# Changing a minibinder against a DinB superfamily protein

The target is a DinB superfamily protein from the Bacteroidota/Chlorobiota group.

Target sequence: MTTDIILPIWKMGRTRLTNQLATITPESLSRRIHPDSNSIGWLLRHIAEVELLFAKNVFGRPLQVKLSTVGQGIKDLGHFTNLEELKGLLDESGRELEAAILDQEDGRWTTEITTREFGTITKAEALSRITTHTAWHAGQIAIIKKYDTAG

Starting binder sequence: REPFFTAEQLRINRPDAEELLPVARRLAAAARRGEPPDEEDLFEAASLLAVILLDYSDDDGSAGRLLREIYRAGPEAFEAFVAELEEELERSR

Predicted starting complex, target first:
Amino acid sequence: MTTDIILPIWKMGRTRLTNQLATITPESLSRRIHPDSNSIGWLLRHIAEVELLFAKNVFGRPLQVKLSTVGQGIKDLGHFTNLEELKGLLDESGRELEAAILDQEDGRWTTEITTREFGTITKAEALSRITTHTAWHAGQIAIIKKYDTAG
Amino acid sequence: REPFFTAEQLRINRPDAEELLPVARRLAAAARRGEPPDEEDLFEAASLLAVILLDYSDDDGSAGRLLREIYRAGPEAFEAFVAELEEELERSR
């Protein structure tokens, strides 16, 4: 019951990313709004990494996450330029979150987790955070795509 | 001082914590010698710590900034961080 409501909500939020993927080209991956901002390639990697991180740490999916865009305090150095690799990782992160949602028993959505960053929240609230996080960065990608400078 | 880790974080992320320990020990040794931190070690430690702590911030509060702050505080501070990691890994064995 709860999962039947939550799964479509998460899927709808993720369309903000997935609807853009067909028009992202390898050449666009290095584009950014400002020299000190993150590129499209970095943003795609970051979305995937954080989705996997939530699947692992919130929902207990048995996976390992290698982070390149989180925790380092390091700005984007232009390393994320392989579109097929990025799409593959985004497919994996989407499937892992879907599986995580489908595996949740209805009574477990109110189970709490505690993190250093945001204190104590429920799994349902954590799903909201990852849903909006993906959409937030997908919005940044959309702006970079739309306002590509003709220079 | 509040602990860096919860038992649940280490249960879920034990392989990452086990991988972090030798890197953290190398950083502590460099701190004891008065050296600047090895940037590759910091990168690796920060990525492992971010997984353990569920740190998804791309700005303030990043695991890398935390490690640099501990490193700048002196070798005793970084050694205390390593000791806490060792204790939590033993406690959760």
């Amino acid at each position: 019951m709860t999962t039947d409501i939550i799964l479509p909500i998460w899927k709808m939020g993720r369309t903000r990313l997935t609807n853009q993927l067909a028009t992202i080209t390898p050449e666009s991956l290095s584009r950014r709004i400002h020299p000190d901002s993150n590129s499209i390639g970095w943003l795609l990697r970051h979305i995937a990494e954080v989705e996997l991180l939530f699947a692992k740490n919130v929902f207990g999916r048995p996976l390992q996450v290698k982070l390149s865009t989180v925790g380092q305090g390091i700005k984007d150095l232009g390393h994320f330029t392989n579109l097929e690799e990025l799409k593959g990782l985004l497919d994996e992160s989407g499937r892992e979150l879907e599986a995580a949602i489908l595996d949740q028993e209805d009574g477990r959505w109110t189970t709490e987790i505690t993190t250093r960053e945001f204190g104590t929240i429920t799994k349902a609230e954590a799903l909201s955070r990852i849903t909006t996080h993906t959409a937030w960065h997908a919005g940044q990608i959309a702006i970079i795509k739309k306002y590509d400078t003709a220079g | 001082r509040e602990p860096f880790f919860t038992a649940e974080q280490l249960r879920i992320n034990r392989p990452d914590a086990e991988e972090l320990l030798p890197v953290a020990r190398r950083l502590a040794a460099a701190a004891r010698r008065g050296e600047p931190p090895d940037e590759e070690d910091l990168f690796e430690a920060a990525s492992l710590l971010a997984v353990i702590l569920l740190d998804y911030s791309d700005d303030d509060g990043s695991a890398g900034r935390l490690l640099r702050e501990i490193y700048r505080a002196g070798p005793e501070a970084f050694e205390a961080f390593v000791a806490e990691l060792e204790e939590e890994l033993e406690r959760s064995r």

Every structure and outcome here is a computed prediction, and none comes from an experiment.

## N13Q, S47T and L54H

Q: Do the binder changes N13Q, S47T and L54H together push predicted affinity up or down?

A: Down, compared with the parent, meaning the best design so far. In the parent, binder N13 hydrogen-bonds to target K56 and N57, binder S47 rests on target Q72, and binder L54 lies against target L53, F54, N57 and T115. Histidine may be too polar for that largely hydrophobic patch, but the mutant cannot be placed reliably and no single change can be blamed. The parent stays.

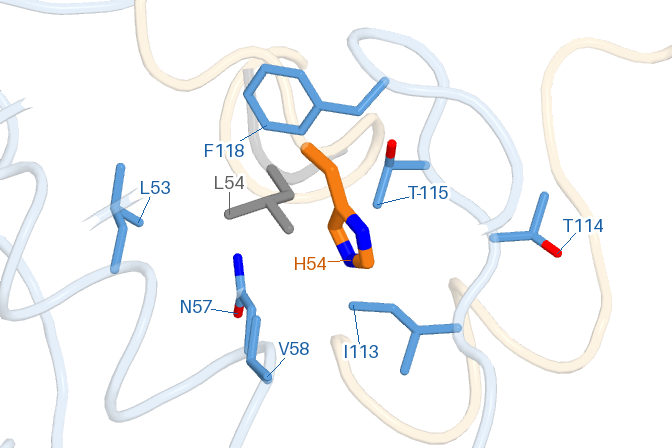
L54H near target L53, N57, T115 and F118, with the old side chain gray, the new one orange and target residues blue. The close-ups each come from a single predicted structure, whose polar contacts are dashed; the text goes by what most predictions agree on, which may be fewer bonds.

## A46T

Q: A46T is predicted to impair recognition of the target. True?

A: Not true; modelled recognition stays about steady. In the binder's second helix, alanine only grazes target G71 and Q72, while the larger threonine settles against G71. Meanwhile, binder G64 loses its backbone hydrogen bond to G71, so gain and loss may cancel. The change is not kept.

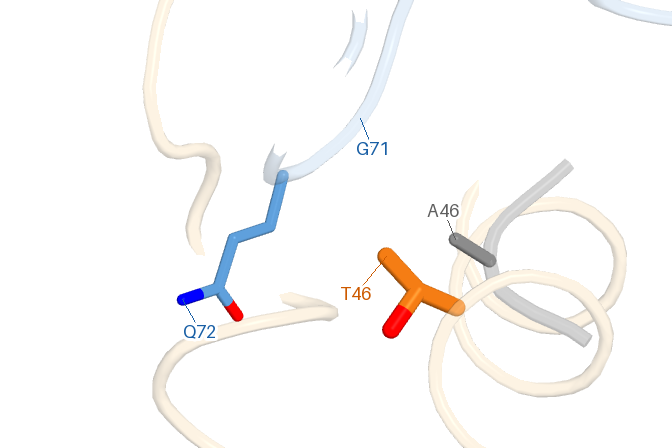
A46T beside target G71 and Q72.

## V51Y

Q: Should V51Y be considered a predicted gain-of-binding mutant?

A: No, it is predicted to lose a great deal of binding. Binder V51, also in the second helix, nestles against target L53, K56 and L67, and its backbone hydrogen-bonds to target N57. The mutant has no dependable pose, plausibly because an aromatic ring is too bulky for this space. The parent stands.

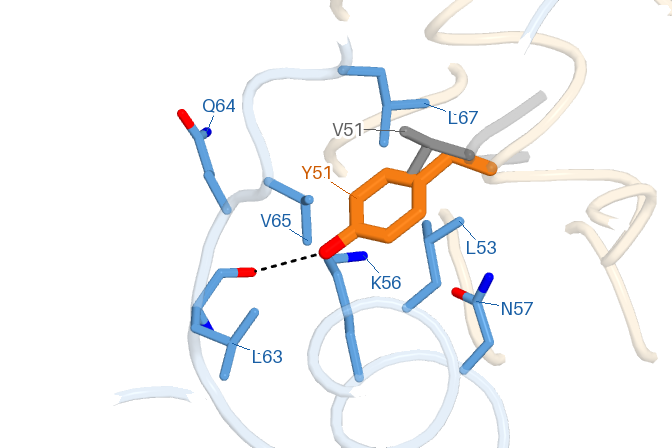
V51Y among target L53, K56, N57 and L67.

## V51S

Q: Does V51S reduce the binder's predicted affinity?

A: No, it raises it. Serine gives up valine's hydrophobic contacts but keeps the backbone bond to target N57, and adds both backbone and side-chain hydrogen bonds to target K56. Elsewhere, binder S57 engages target E117, while binder I12 and L54 lose some packing. A small side chain that can bond to the lysine seems worth more here than a hydrophobic one. This mutant becomes the parent.

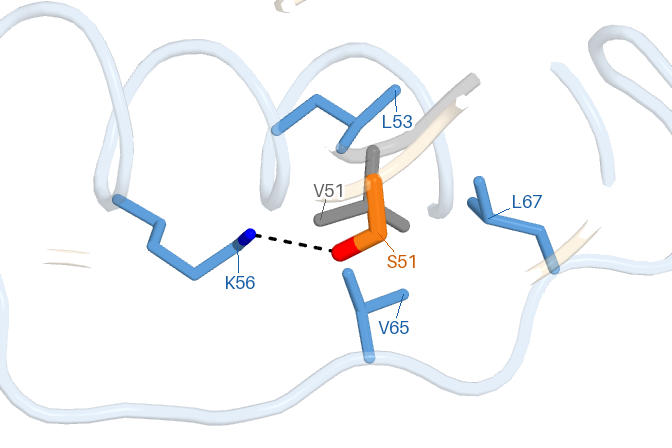
V51S with target L53, K56, V65 and L67.

## A50S, S51D and I52V

Q: Is the A50S, S51D, I52V mutant expected to bind the target worse?

A: Yes, the prediction is far worse. Binder position 50 skims target L67, V70 and G71 before and after, and position 52 has no lasting contact. D51 trades serine's hydrogen bonds to target K56 for a salt bridge, bonds to target N57 and presses on target L53. A charge against that leucine may be costly, though the other changes could contribute. None is kept.

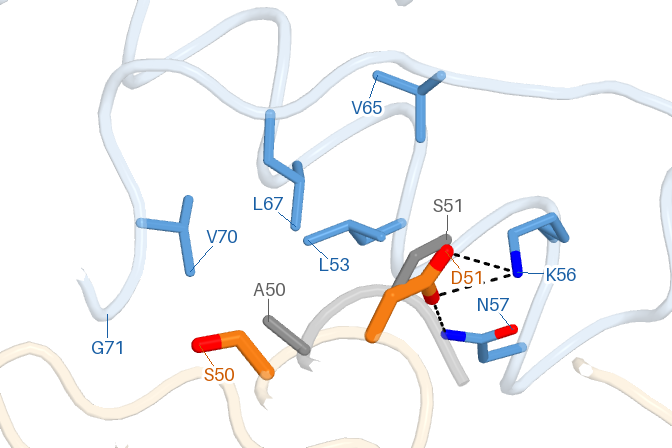
S51D and A50S near target L53, K56, N57, L67 and V70.

## S51E

Q: What is your view: does S51E move predicted affinity up or down?

A: Down. Glutamate forms a salt bridge with target K56 and lies against it and target L53, but serine's hydrogen bonds to K56 and N57 disappear. Pairing charges apparently cannot make up for the close backbone fit that a small residue allows. Serine stays.

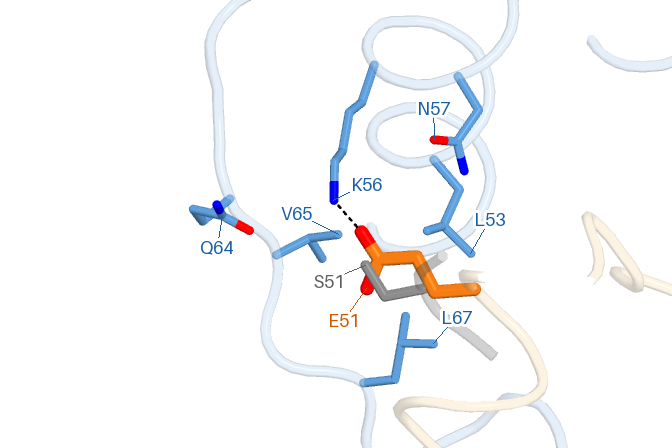
S51E near target L53, K56 and N57.

## S62D

Q: The claim is that S62D would impair modelled recognition. Is it true?

A: True, it is predicted to be impaired. In the binder's third helix, serine just brushes target G71, and aspartate just brushes target R116. Although an acid near an arginine looks attractive, no salt bridge forms. These faint contacts do not explain the loss, and the change is dropped.

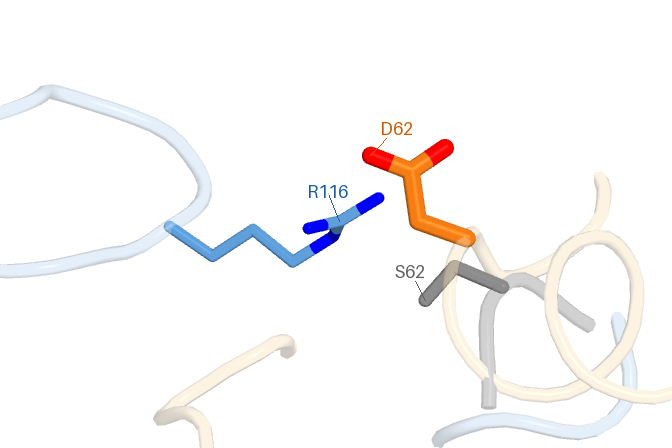
S62D beside target R116.

## S51T

Q: Does S51T count as a gain-of-binding mutant in the predictions?

A: No, it loses predicted binding. Threonine keeps the backbone bond to target N57 and touches target L53, and binder I12 regains contact with N57. However, both hydrogen bonds to target K56 are gone. A hydroxyl alone is seemingly not enough: threonine branches as valine does, which may hinder the approach to K56. The parent is unchanged.

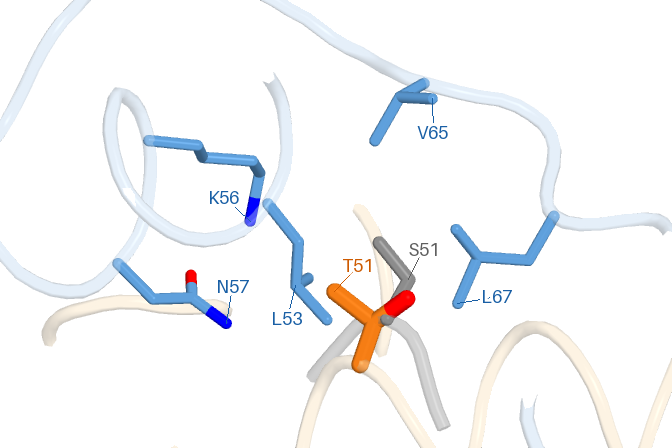
S51T with target L53, K56, N57 and L67.

## I12E and A63G

Q: Do I12E and A63G together lower the computed affinity?

A: Yes, they lower it sharply. In the parent, binder I12 in the first helix lightly touches target K56 and N57. Binder A63 in the third rests on target G71, with a hydrogen bond between their backbones. Glycine could loosen that helix and glutamate removes a hydrophobic side chain, but the mutant's pose is too uncertain to tell which matters. Both are discarded.

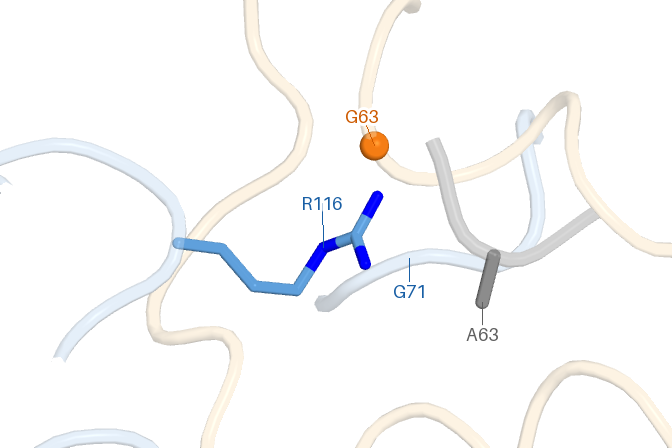
A63G near target G71 and R116, with the mutant laid onto the parent's pose.

## E2R and D59E

Q: Is the E2R, D59E mutant predicted to bind worse?

A: No, it is predicted to bind far better. Both positions lie in binder loops, and neither holds a steady target contact before or after. The gains appear elsewhere: binder D16 and E19 hydrogen-bond to target Q64, and binder L54 again meets target L53. The effect may be indirect, through loop shape or overall charge, and cannot be assigned to either change. Both pass into the new parent.

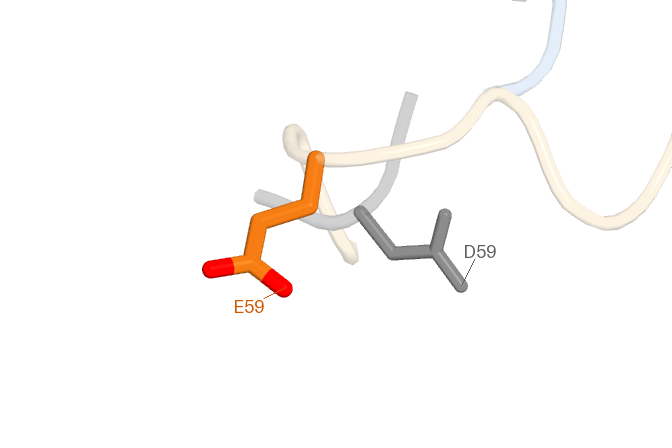
D59E, with no target residue close enough to be drawn.

## G61D

Q: Which way would you say G61D pushes predicted affinity, up or down?

A: Down. This binder loop glycine sits at the fringe of target G71, Q72 and G73. Aspartate makes fuller contact with Q72 and G73, but binder E19 loses its bond to target Q64. The loop may need glycine's flexibility, and the added acid finds no positive partner. Glycine is retained.

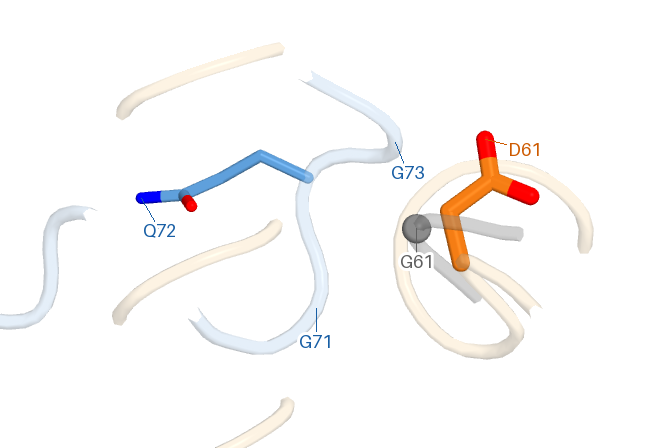
G61D beside target G71, Q72 and G73.

## I12Q

Q: True or false: I12Q is expected to impair recognition?

A: True, predicted recognition suffers. Binder I12 leans on target K56, whereas glutamine only skirts target K56, N57 and G60. Hydrogen bonds from binder E19 to target Q64 and from binder S47 to the backbone of target L67 also vanish. Isoleucine probably suits the hydrocarbon stretch of the lysine better than an amide does. The parent stays.

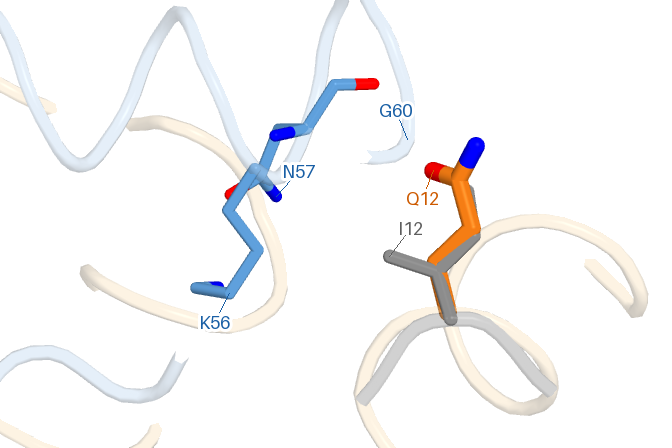
I12Q near target K56, N57 and G60.

## N13Y

Q: Should N13Y be classed as a computed gain of binding?

A: No, the computed loss is large. In the binder's first helix, the compact amide of N13 hydrogen-bonds to target K56 and N57. With tyrosine, no trustworthy pose emerges. The ring likely cannot reproduce those short-range bonds and may crowd the target helix. Asparagine remains.

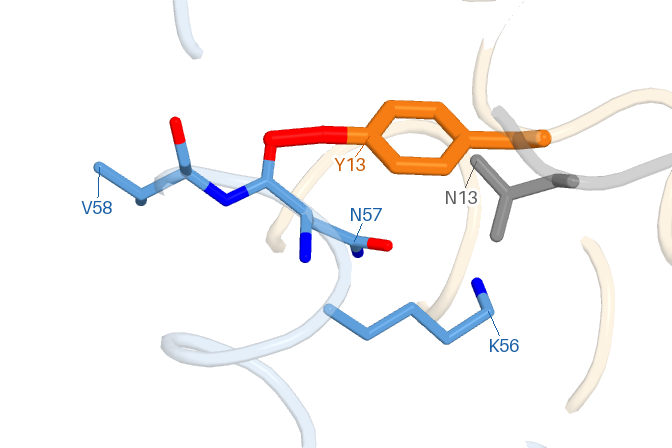
N13Y by target K56, N57 and V58.

## F43D, A46L and S47L

Q: Do F43D, A46L and S47L reduce the modelled affinity?

A: No, they raise it. Along the binder's second helix, F43 and A46 lie on target Q72, with F43 also on target I74. Their replacements make only glancing contact, D43 with I74 and L46 with target G71 and I74. L47 gives up serine's hydrogen bond to the backbone of target L67 but still packs there, leucine against leucine.

The neighboring binder loop finds new partners: S57 and E59 form backbone-to-backbone bonds with target G71 and Q72, and D58 meets target W42. Binder Y56 loses contact with target E117, and binder G64 its bond to G71. The loop's new grip may explain the gain, though no change is isolated. All three are carried forward.

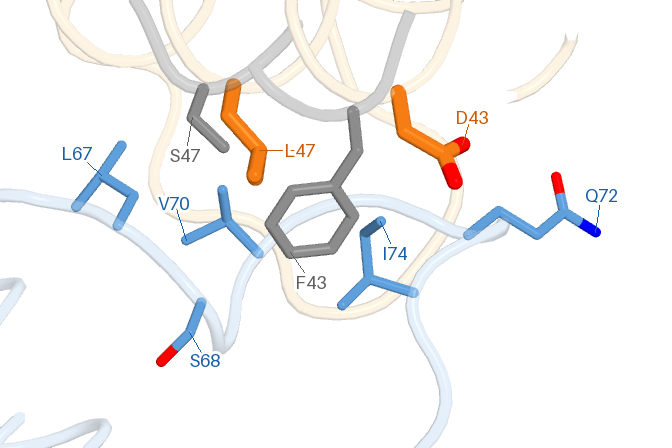
S47L and F43D near target L67, V70, Q72 and I74.

## L53Y and D60L

Q: Will the L53Y, D60L mutant bind worse, according to the prediction?

A: Yes, it is expected to bind worse. Binder position 53, in the second helix, rests on target R116 as either leucine or tyrosine. In the binder loop, L60 sits more closely on target Q72 than aspartate does, but binder S62 no longer packs against target E117. Replacing a charged loop residue with a hydrophobic one may unsettle the loop, but the two effects cannot be separated. Neither change is kept.

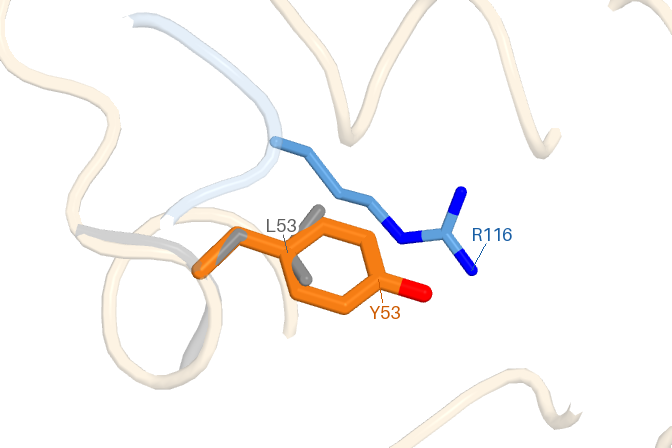
L53Y beside target R116.

## L10M, L53Y and Y56D

Q: In your opinion, do L10M, L53Y and Y56D send predicted affinity up or down?

A: Neither direction, it seems. Binder position 10 has no stable contact either way, and Y53 adds a hydrogen bond to target R116. In the binder loop, D56 keeps tyrosine's contacts with target V50, F54, F118 and H133. It replaces the hydrogen bond to target R129 with a salt bridge, and its backbone bonds to target H46 and H133.

Among other shifts, binder P3 gains a backbone bond to R116, while binder D16 and E19 lose their bonds to target Q64. Gains and losses may balance, and the parent is retained.

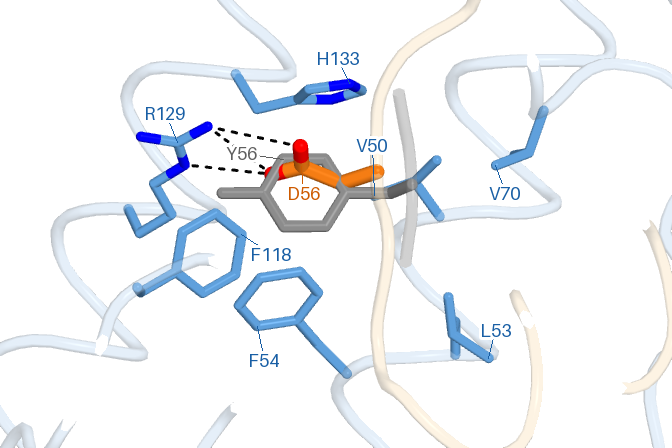
Y56D among target V50, F54, F118, R129 and H133.

## L66Q

Q: L66Q would weaken predicted recognition of the target. True?

A: True, it is predicted to weaken. Binder L66, in the third helix, packs against target R116, and glutamine substitutes a hydrogen bond. Binder P15 and A50 pick up contacts with target Q64 and V70, but binder D16 and E19 lose their bonds to Q64, and E19 its salt bridge to target K66. Nonpolar support for the arginine appears to be worth more than an exposed hydrogen bond. Leucine stays.

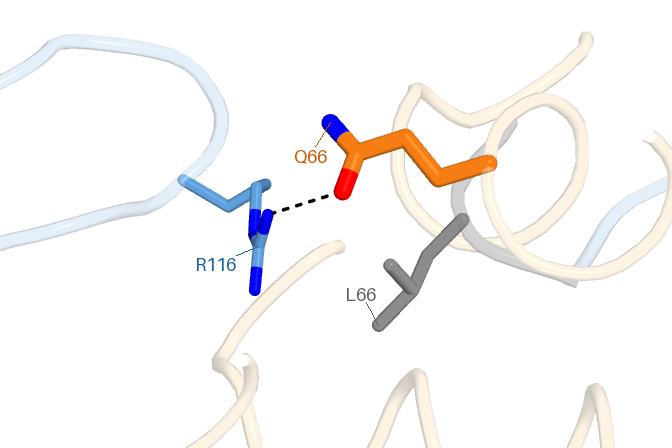
L66Q next to target R116.

## The final design

The best design carries E2R, F43D, A46L, S47L, V51S and D59E. It is predicted to bind far better than the starting binder, with a confidently modelled interface.

Final sequence: RRPFFTAEQLRINRPDAEELLPVARRLAAAARRGEPPDEEDLDEALLLLASILLDYSDEDGSAGRLLREIYRAGPEAFEAFVAELEEELERSR

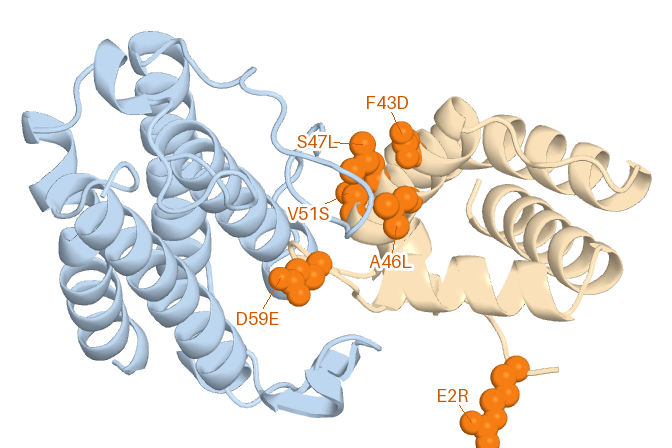
The final complex, with the target pale blue, the binder pale orange and side chains that differ from the start as orange spheres.

## What this target wants from a binder

Around target K56 and N57, the predictions favor compact hydrogen-bonding residues, asparagine at binder position 13 and serine at 51, supported by hydrophobic I12. Acidic binder D16 and E19 pair with target K56 and K66 respectively, and both bond to target Q64.

The favored design also sets binder leucines against hydrocarbon surfaces: L47 on target L67, L54 on the patch around target F54 and F118, and L53 and L66 on target R116. Binder Y56 reaches target V50, F54, H133 and R129, although aspartate is tolerated there alongside other changes. The binder backbone at 57 and 59 pairs with target G71 and Q72, and binder S62 bonds to target E117.

The predictions argue against tyrosine at binder position 13 or 51, branched or acidic residues at 51, glutamine at 12 or 66, and aspartate at 61 or 62. They favor a new salt bridge or hydrogen bond less than one might expect, especially when it comes at the cost of an existing close fit.